# Mutating a nanobody against TonB

The target was protein TonB from *Aureibacter tunicatorum*, possibly a single domain of it, and the binder was a 121-residue nanobody.

Target sequence: MMILLGLNATFSFAQNGEKAKRKYKIRDNEKVYFRPDERPTYKDGRKAYFSELSRSLNYPIKARRFGIDGRVLVEVLLDEHGNIYGTEILEGPGYGLNEEAERVVLKIKGWLPAKENNEPVKSSIIIPVIFYLRK

Starting nanobody: QVQLVESGGGLVQAGGSLRLSCAASGFTISNLRLAWYRQAPGKEREWVAAIYSGSGFIRYADSVKGRFTISRDNAKNTVYLQMNSLKPEDTAVYYCNVRGLGGSGVRVDYWGQGTQVTVSA

Predicted starting complex, target first:
Amino acid sequence: MMILLGLNATFSFAQNGEKAKRKYKIRDNEKVYFRPDERPTYKDGRKAYFSELSRSLNYPIKARRFGIDGRVLVEVLLDEHGNIYGTEILEGPGYGLNEEAERVVLKIKGWLPAKENNEPVKSSIIIPVIFYLRK
Amino acid sequence: QVQLVESGGGLVQAGGSLRLSCAASGFTISNLRLAWYRQAPGKEREWVAAIYSGSGFIRYADSVKGRFTISRDNAKNTVYLQMNSLKPEDTAVYYCNVRGLGGSGVRVDYWGQGTQVTVSA
């Protein structure tokens, strides 16, 4: 079962002030917006995205064997066309869960790009991927 | 126990080539973000090239596009930087960078000690 908690939401307000109102970070010599004017969106909406994510996940054998549940935070880098050009695991329990989360996130196509001043821009979002075992 | 060791630096004439290696120990580099940075005397460290985790997408700084190639060999647990058509402006200490997760499961950057590249006019 997958529960979505706001993409990128937690980073925007912990650092309020001039720096906390920054809209982008420089990543590998490029502006990558984490707080653009218009956030990237999934073509069929948020509910459809997380439904597809949940449907696509496989529980890794090692994690199942050791009874490991948990949340993987996948940072996703989107280009000006909505294509994913990179991912990074920000947090995860291991046991194969991190790799599985990345695999599914990369598999799902259909993002629309972020916009800043009405121009498509590179952006980042954080997708929580939650694994739990049924009793 | 995590170590990154760069090698392959040296002195070379402008127009020449060098291949840098970064051998990792204590962890496996497959599916991790791998990068090279450089720092010239008196300047801030700057990013040169990266291979992103998951996707394996490769990106380069504008100043090195077409001349440098980043690659990895998972069997040898090593990342490379092939540097061709070198210019005096490429003179710097080159650092290997790998992003992984620490013992707490939170992202940590690992750095090598660097290898000097000097390009003479």

The site centered on TonB's strand residues Tyr85 to Glu91, flanked by Asp28, Glu30, Glu75 and a helix bearing Glu99, Glu102 and Leu106. It mixed acidic side chains, hydrophobic patches and exposed backbone.

Every structure and outcome here came from computer prediction, with no laboratory measurement. Each step was compared with the reference, the best design up to that point. Mutations always refer to the nanobody, numbered sequentially rather than by an antibody scheme.

## Step 1: p.Ser30Tyr and p.Ser55Thr

Ser30 in CDR1 had no stable contact, while Ser55 in CDR2 lay against TonB's Leu106. Predicted affinity was higher, and this variant became the reference.

Thr55 packed against the target's Ile84 and Tyr85 and hydrogen-bonded to the Tyr85 backbone. Tyr30 found no lasting partner, but the binder's Asn31 gained a hydrogen bond to Glu102. Threonine's extra methyl may have suited the strand, although neither mutation was tested alone.

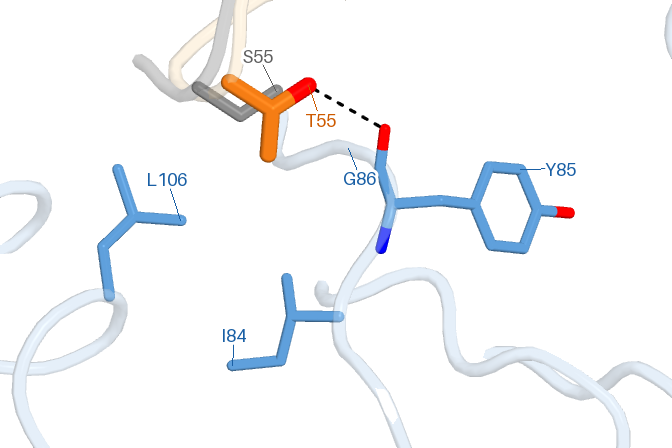
p.Ser55Thr near TonB's Ile84, Tyr85 and Leu106, with the old side chain gray, the new one orange and target residues blue. Each close-up shows one of several predicted models, with close polar atoms joined by dashes; a bond that most other predictions lack is treated as absent in the text.

## Step 2: p.Leu101Lys

Leu101 in CDR3 rested on TonB's Ile89. Lysine was predicted to impair binding severely. No reliable pose emerged, but a charge probably suited this hydrophobic contact poorly.

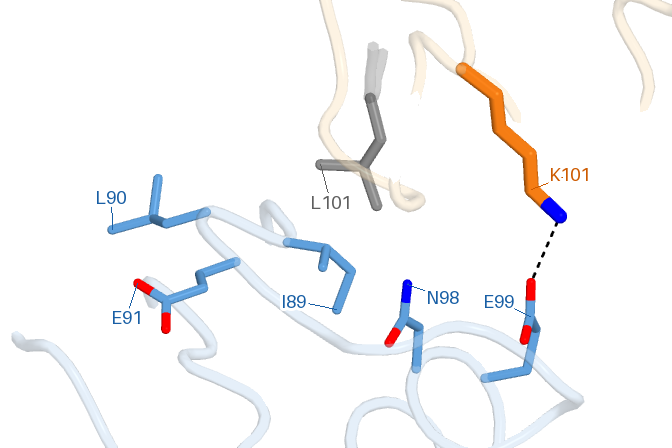
p.Leu101Lys near TonB's Ile89, Glu91 and Asn98.

## Step 3: p.Arg107Lys

Arg107 in CDR3 formed salt bridges with TonB's Glu75 and Glu88, despite the nearby positive Arg27. It also packed against Leu90 and bonded to it backbone to backbone. Predicted affinity was far lower with lysine.

The complex could not be modelled confidently. Since the charge was preserved, arginine's reach and broad guanidinium group probably mattered for spanning the glutamates.

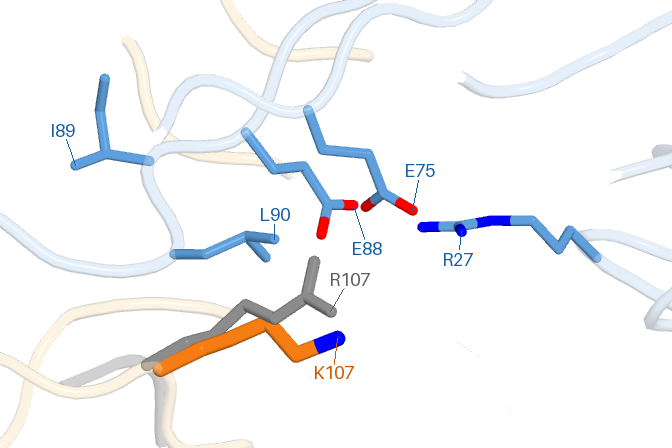
p.Arg107Lys near TonB's Glu75, Glu88 and Leu90.

## Step 4: p.Gly105Asp and p.Arg107His

Gly105 in CDR3 shared a backbone hydrogen bond with TonB's Gly92, and Arg107 bridged Glu75 and Glu88. The pair underperformed in silico.

Asp105 only grazed Gly92, His107 made just a hydrogen bond to Glu88, and the binder's Leu101 left Ile89. Either mutation could have loosened the loop.

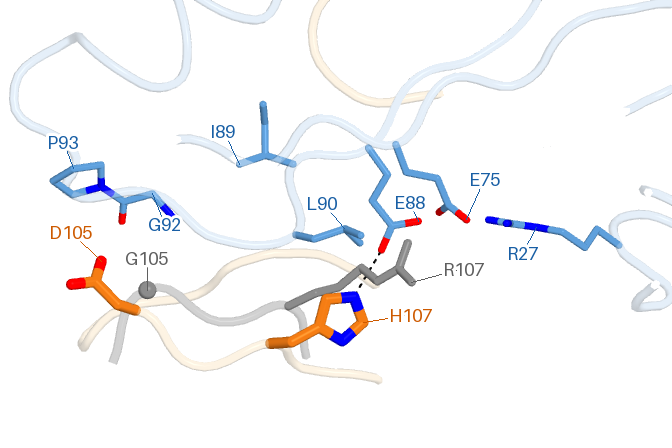
p.Gly105Asp and p.Arg107His near TonB's Glu75, Glu88 and Gly92.

## Step 5: p.Arg33Asp

Arg33 in CDR1 formed a salt bridge with TonB's Asp28. Reversing its charge was computed to be highly unfavorable. The pose was uncertain, but aspartate would presumably have repelled Asp28.

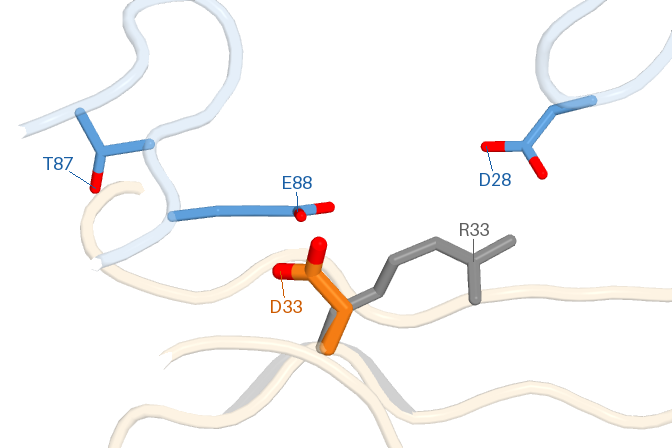
p.Arg33Asp, laid onto the reference pose, near TonB's Asp28 and Glu88.

## Step 6: p.Leu101Phe and p.Arg107Glu

Leu101 touched TonB's Ile89, while Arg107 paired with Glu75 and Glu88. Together the mutations were predicted to impair binding greatly.

No dependable structure resulted. Placing an acid among acids was a plausible cause, though the bulkier phenylalanine may have contributed.

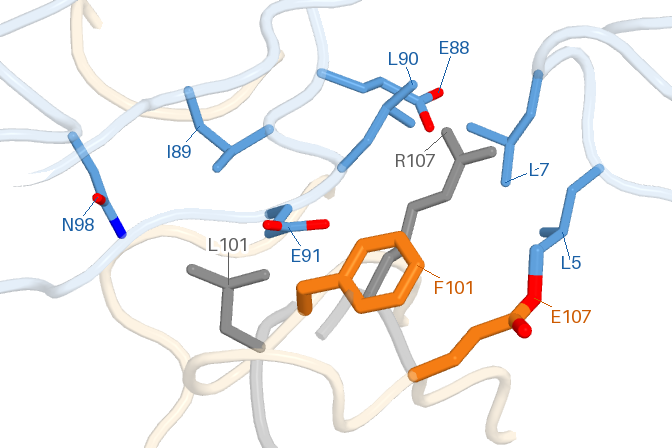
p.Leu101Phe and p.Arg107Glu near TonB's Glu88, Ile89 and Leu90.

## Step 7: p.Leu101Tyr

Leu101, the partner of TonB's Ile89, was now changed alone to an aromatic residue. The variant underperformed badly in silico and gave no trustworthy pose. Taken with lysine, this suggested a preference for a compact, nonpolar side chain.

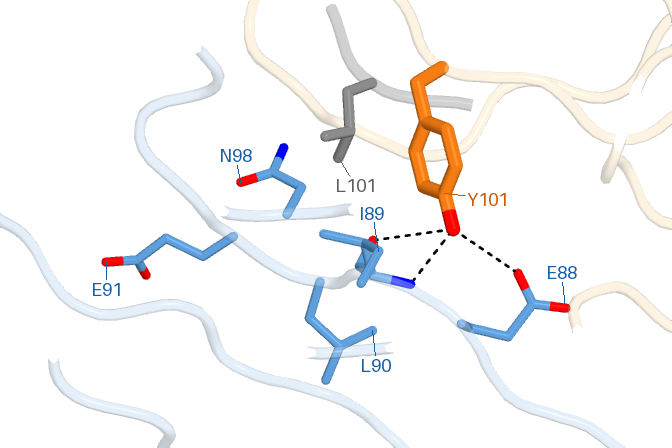
p.Leu101Tyr near TonB's Ile89, Glu91 and Asn98.

## Step 8: p.Arg59Ile

Arg59 in CDR2 formed a salt bridge with TonB's Glu30 but also sat near the positive Lys122. Predicted affinity was much lower with isoleucine. The binding mode was unresolved, but the salt bridge was probably worth more than any relief from repulsion.

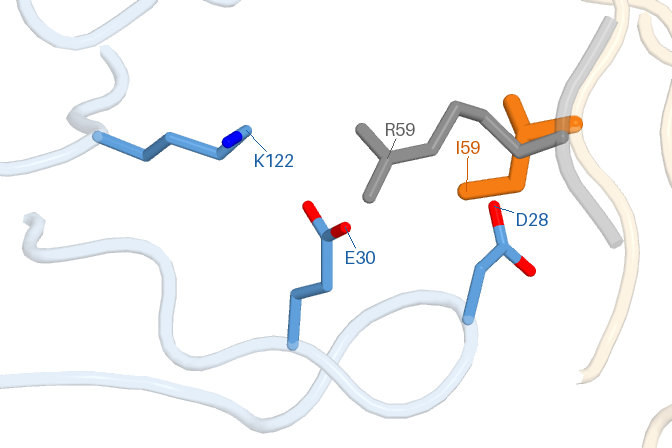
p.Arg59Ile near TonB's Asp28, Glu30 and Lys122.

## Step 9: p.Ser53Gln and p.Arg107Met

Ser53 in CDR2 hydrogen-bonded to TonB's Thr87 and Glu102, and Arg107 engaged Glu75, Glu88 and Leu90. The combination was computed to be unfavorable.

Gln53 kept its backbone bonds to Thr87 but lost its side-chain bonds. Met107 packed against Glu88 and Leu90 without salt bridges, and the binder's Gly105 released Gly92. Packing apparently could not replace the lost polar contacts.

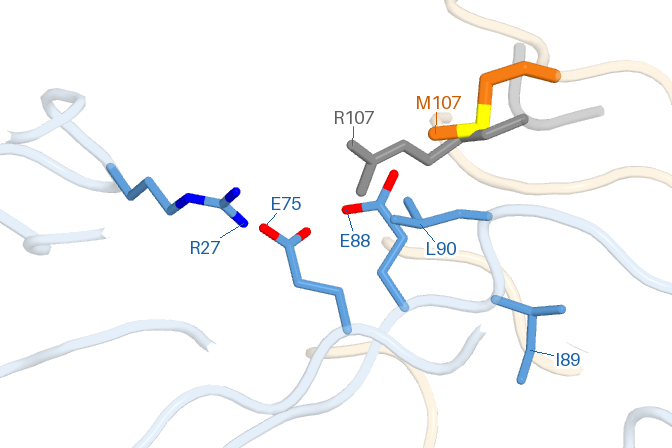
p.Arg107Met near TonB's Glu75, Glu88 and Leu90.

## Step 10: p.Tyr52Phe and p.Leu101Phe

Tyr52 in CDR2 hydrogen-bonded to TonB's Asp28 and lay against it, Leu77, Tyr85 and Gly86. Leu101 contacted Ile89. The double mutant underperformed by a wide margin in silico.

Without a credible pose, the missing hydroxyl at 52 could not be separated from the added ring at 101.

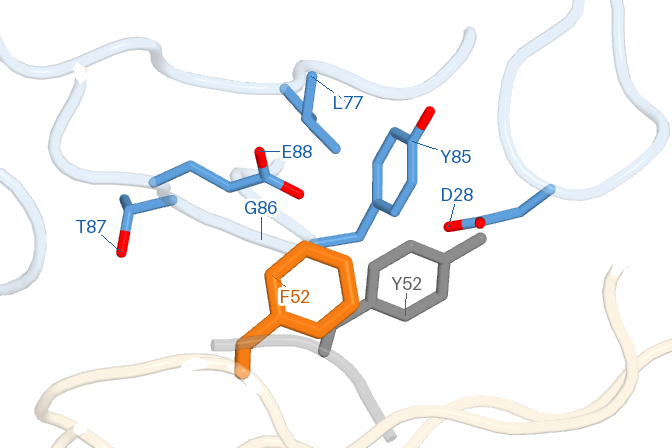
p.Tyr52Phe near TonB's Asp28, Leu77 and Tyr85.

## Step 11: p.Arg33Ser and p.Arg59Leu

These arginines paired with TonB's Asp28 and Glu30, respectively. Replacing both was predicted to impair binding sharply. The model settled on no clear pose, consistent with the acidic patch needing positive partners.

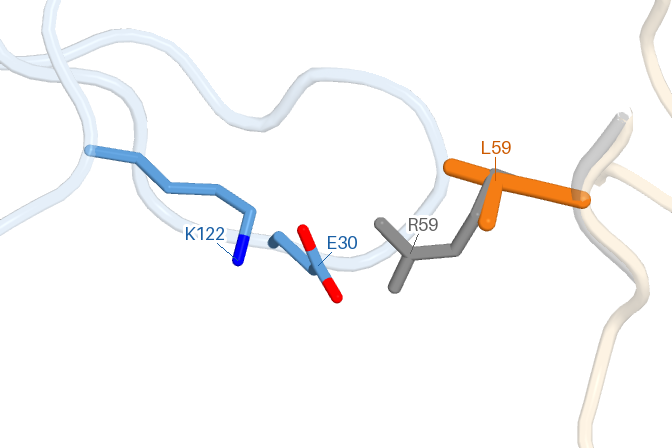
p.Arg59Leu, laid onto the reference pose, near TonB's Glu30 and Lys122.

## Step 12: p.Ile29Phe

Ile29 in CDR1 had no persistent contact with TonB. With phenylalanine, predicted affinity was far higher, and the variant became the reference.

Phe29 packed against the target's Ile89 and Glu102, while the binder's Thr28 and Tyr30 now reached Glu99. The larger ring probably filled space between strand and helix and helped seat CDR1. This apparently outweighed losing the hydrogen bonds from Asn31 to Glu102 and from Tyr52 to Asp28.

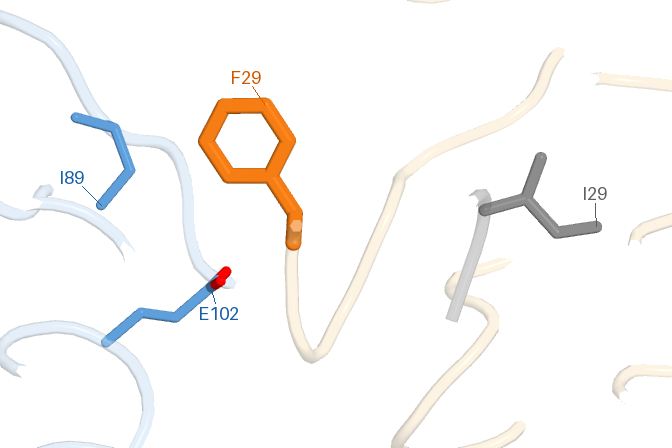
p.Ile29Phe near TonB's Ile89 and Glu102, with the old binder laid onto the new pose.

## Step 13: p.Leu34Ala and p.Ser104Asp

Neither Leu34 in CDR1 nor Ser104 in CDR3 touched TonB consistently. The pair was computed to be favorable and was carried forward as the reference.

The new residues made no stable contacts either. Elsewhere, the binder's Tyr52 gained packing against Leu77 and Glu88, and Gly105 regained its backbone bond to Gly92. The effect may have been indirect, as local contacts did not explain it.

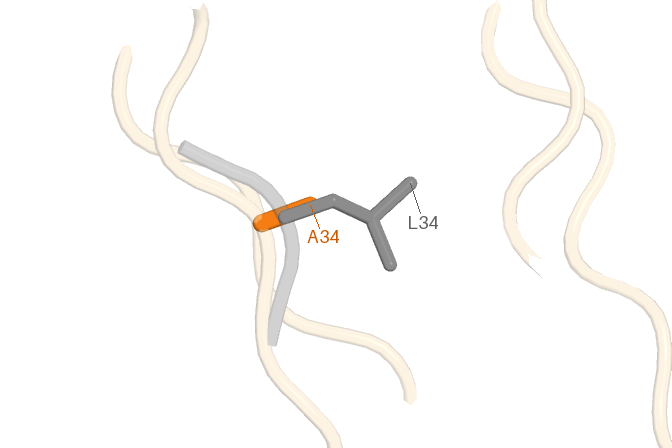
p.Leu34Ala, with no target residue close enough to be drawn.

## Step 14: p.Asn31Thr and p.Arg107Asn

Asn31 in CDR1 now hydrogen-bonded to TonB's Tyr85 backbone, Thr87 and Glu102, and touched Leu106. Arg107 still bridged Glu75 and Glu88. Predicted affinity was markedly lower.

The pose shifted, Thr31 held no contact, and the binder's Phe29 left Ile89. Asn107 packed against Glu88 and Ile89 and bonded to the latter's backbone, but offered no charge. Both losses probably contributed.

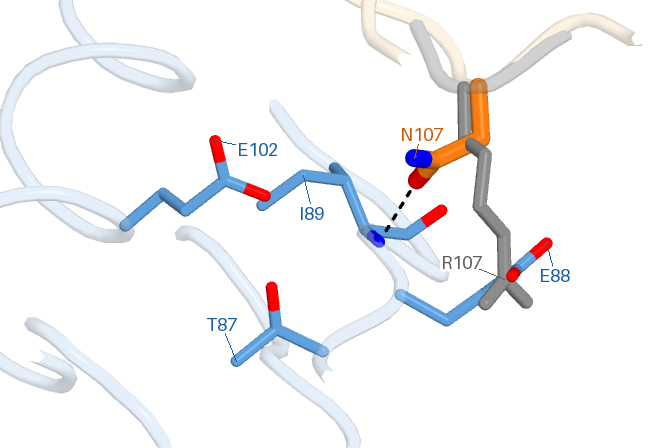
p.Arg107Asn near TonB's Glu88 and Ile89, with the old binder laid onto the new pose.

## Step 15: p.Tyr52His

Tyr52 now covered TonB's Leu77, Tyr85, Gly86 and Glu88, hydrogen-bonding to the last. Histidine was computed to be strongly unfavorable. No convincing pose was found, perhaps because the smaller, more polar ring could not cover that surface.

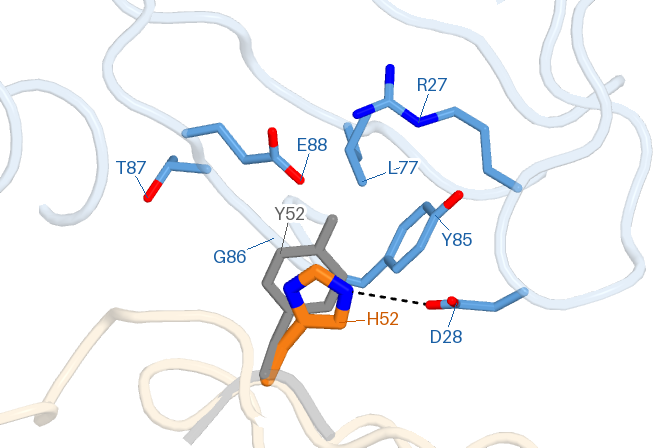
p.Tyr52His near TonB's Leu77, Tyr85 and Glu88.

## Step 16: p.Phe57Val

Phe57 in CDR2 lay against TonB's Tyr85 and Lys122. Valine was predicted to impair binding substantially.

Val57 retained Tyr85 but no longer reached Lys122. Although the binder's Tyr52 and Ser53 gained hydrogen bonds, Phe29 lost Ile89 and Tyr30 lost Glu102. The broad ring may have helped position the whole nanobody.

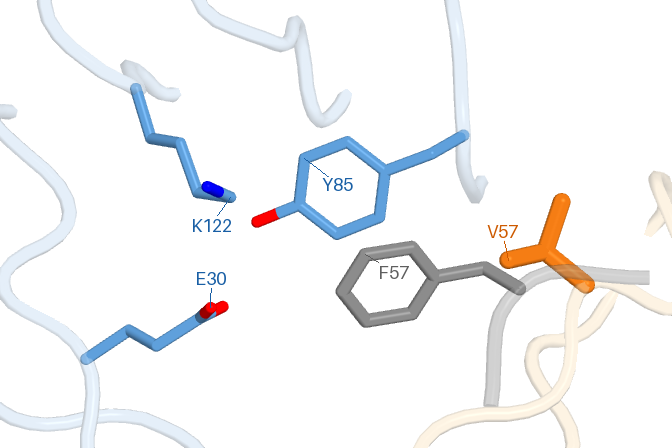
p.Phe57Val near TonB's Glu30, Tyr85 and Lys122.

## Step 17: p.Tyr52Ser

Tyr52 again started out packed along TonB's strand and bonded to Glu88. The serine variant underperformed heavily in silico. Its placement was uncertain, but a hydroxyl without tyrosine's ring and reach seemed insufficient.

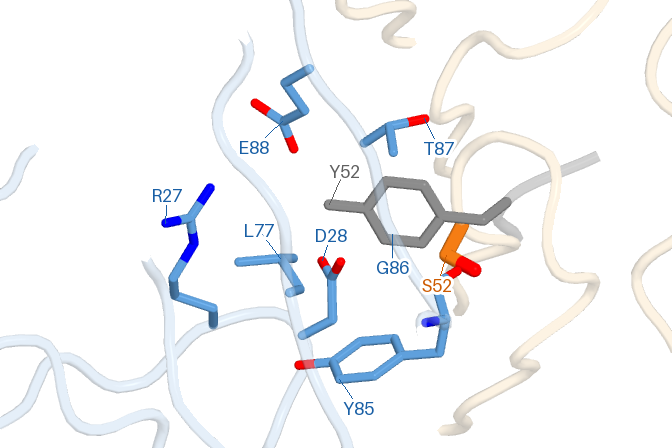
p.Tyr52Ser, laid onto the reference pose, near TonB's Leu77, Tyr85 and Glu88.

## The final design

The best design came from step 13 and carried p.Ile29Phe, p.Ser30Tyr, p.Leu34Ala, p.Ser55Thr and p.Ser104Asp. It far outperformed the start in silico, with a confidently modelled interface.

Final nanobody: QVQLVESGGGLVQAGGSLRLSCAASGFTFYNLRAAWYRQAPGKEREWVAAIYSGTGFIRYADSVKGRFTISRDNAKNTVYLQMNSLKPEDTAVYYCNVRGLGGDGVRVDYWGQGTQVTVSA

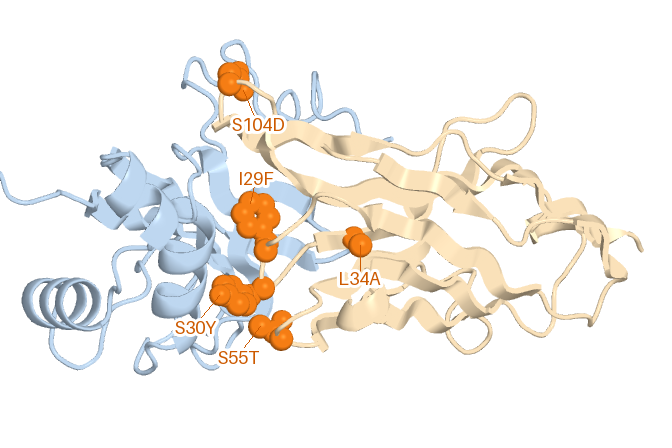
The final complex, with TonB pale blue, the nanobody pale orange and the side chains that differ from the start as orange spheres.

## What TonB wants from a binder

The predictions favored arginine at binder positions 33, 59 and 107, facing TonB's Asp28, Glu30 and the Glu75/Glu88 pair, respectively. At 107, even lysine was no substitute.

They also favored binder aromatics: Phe29 between strand and helix, Tyr52 along the strand, and Phe57 against Tyr85. At 101, compact leucine suited the target's Ile89. Asn31, Thr55 and Gly105 supplied hydrogen bonds to the target's backbone, though these positions were only changed alongside others.

By these predictions, a designer should avoid neutralizing or reversing those arginines, shrinking the aromatics, or placing a charge or large ring at 101.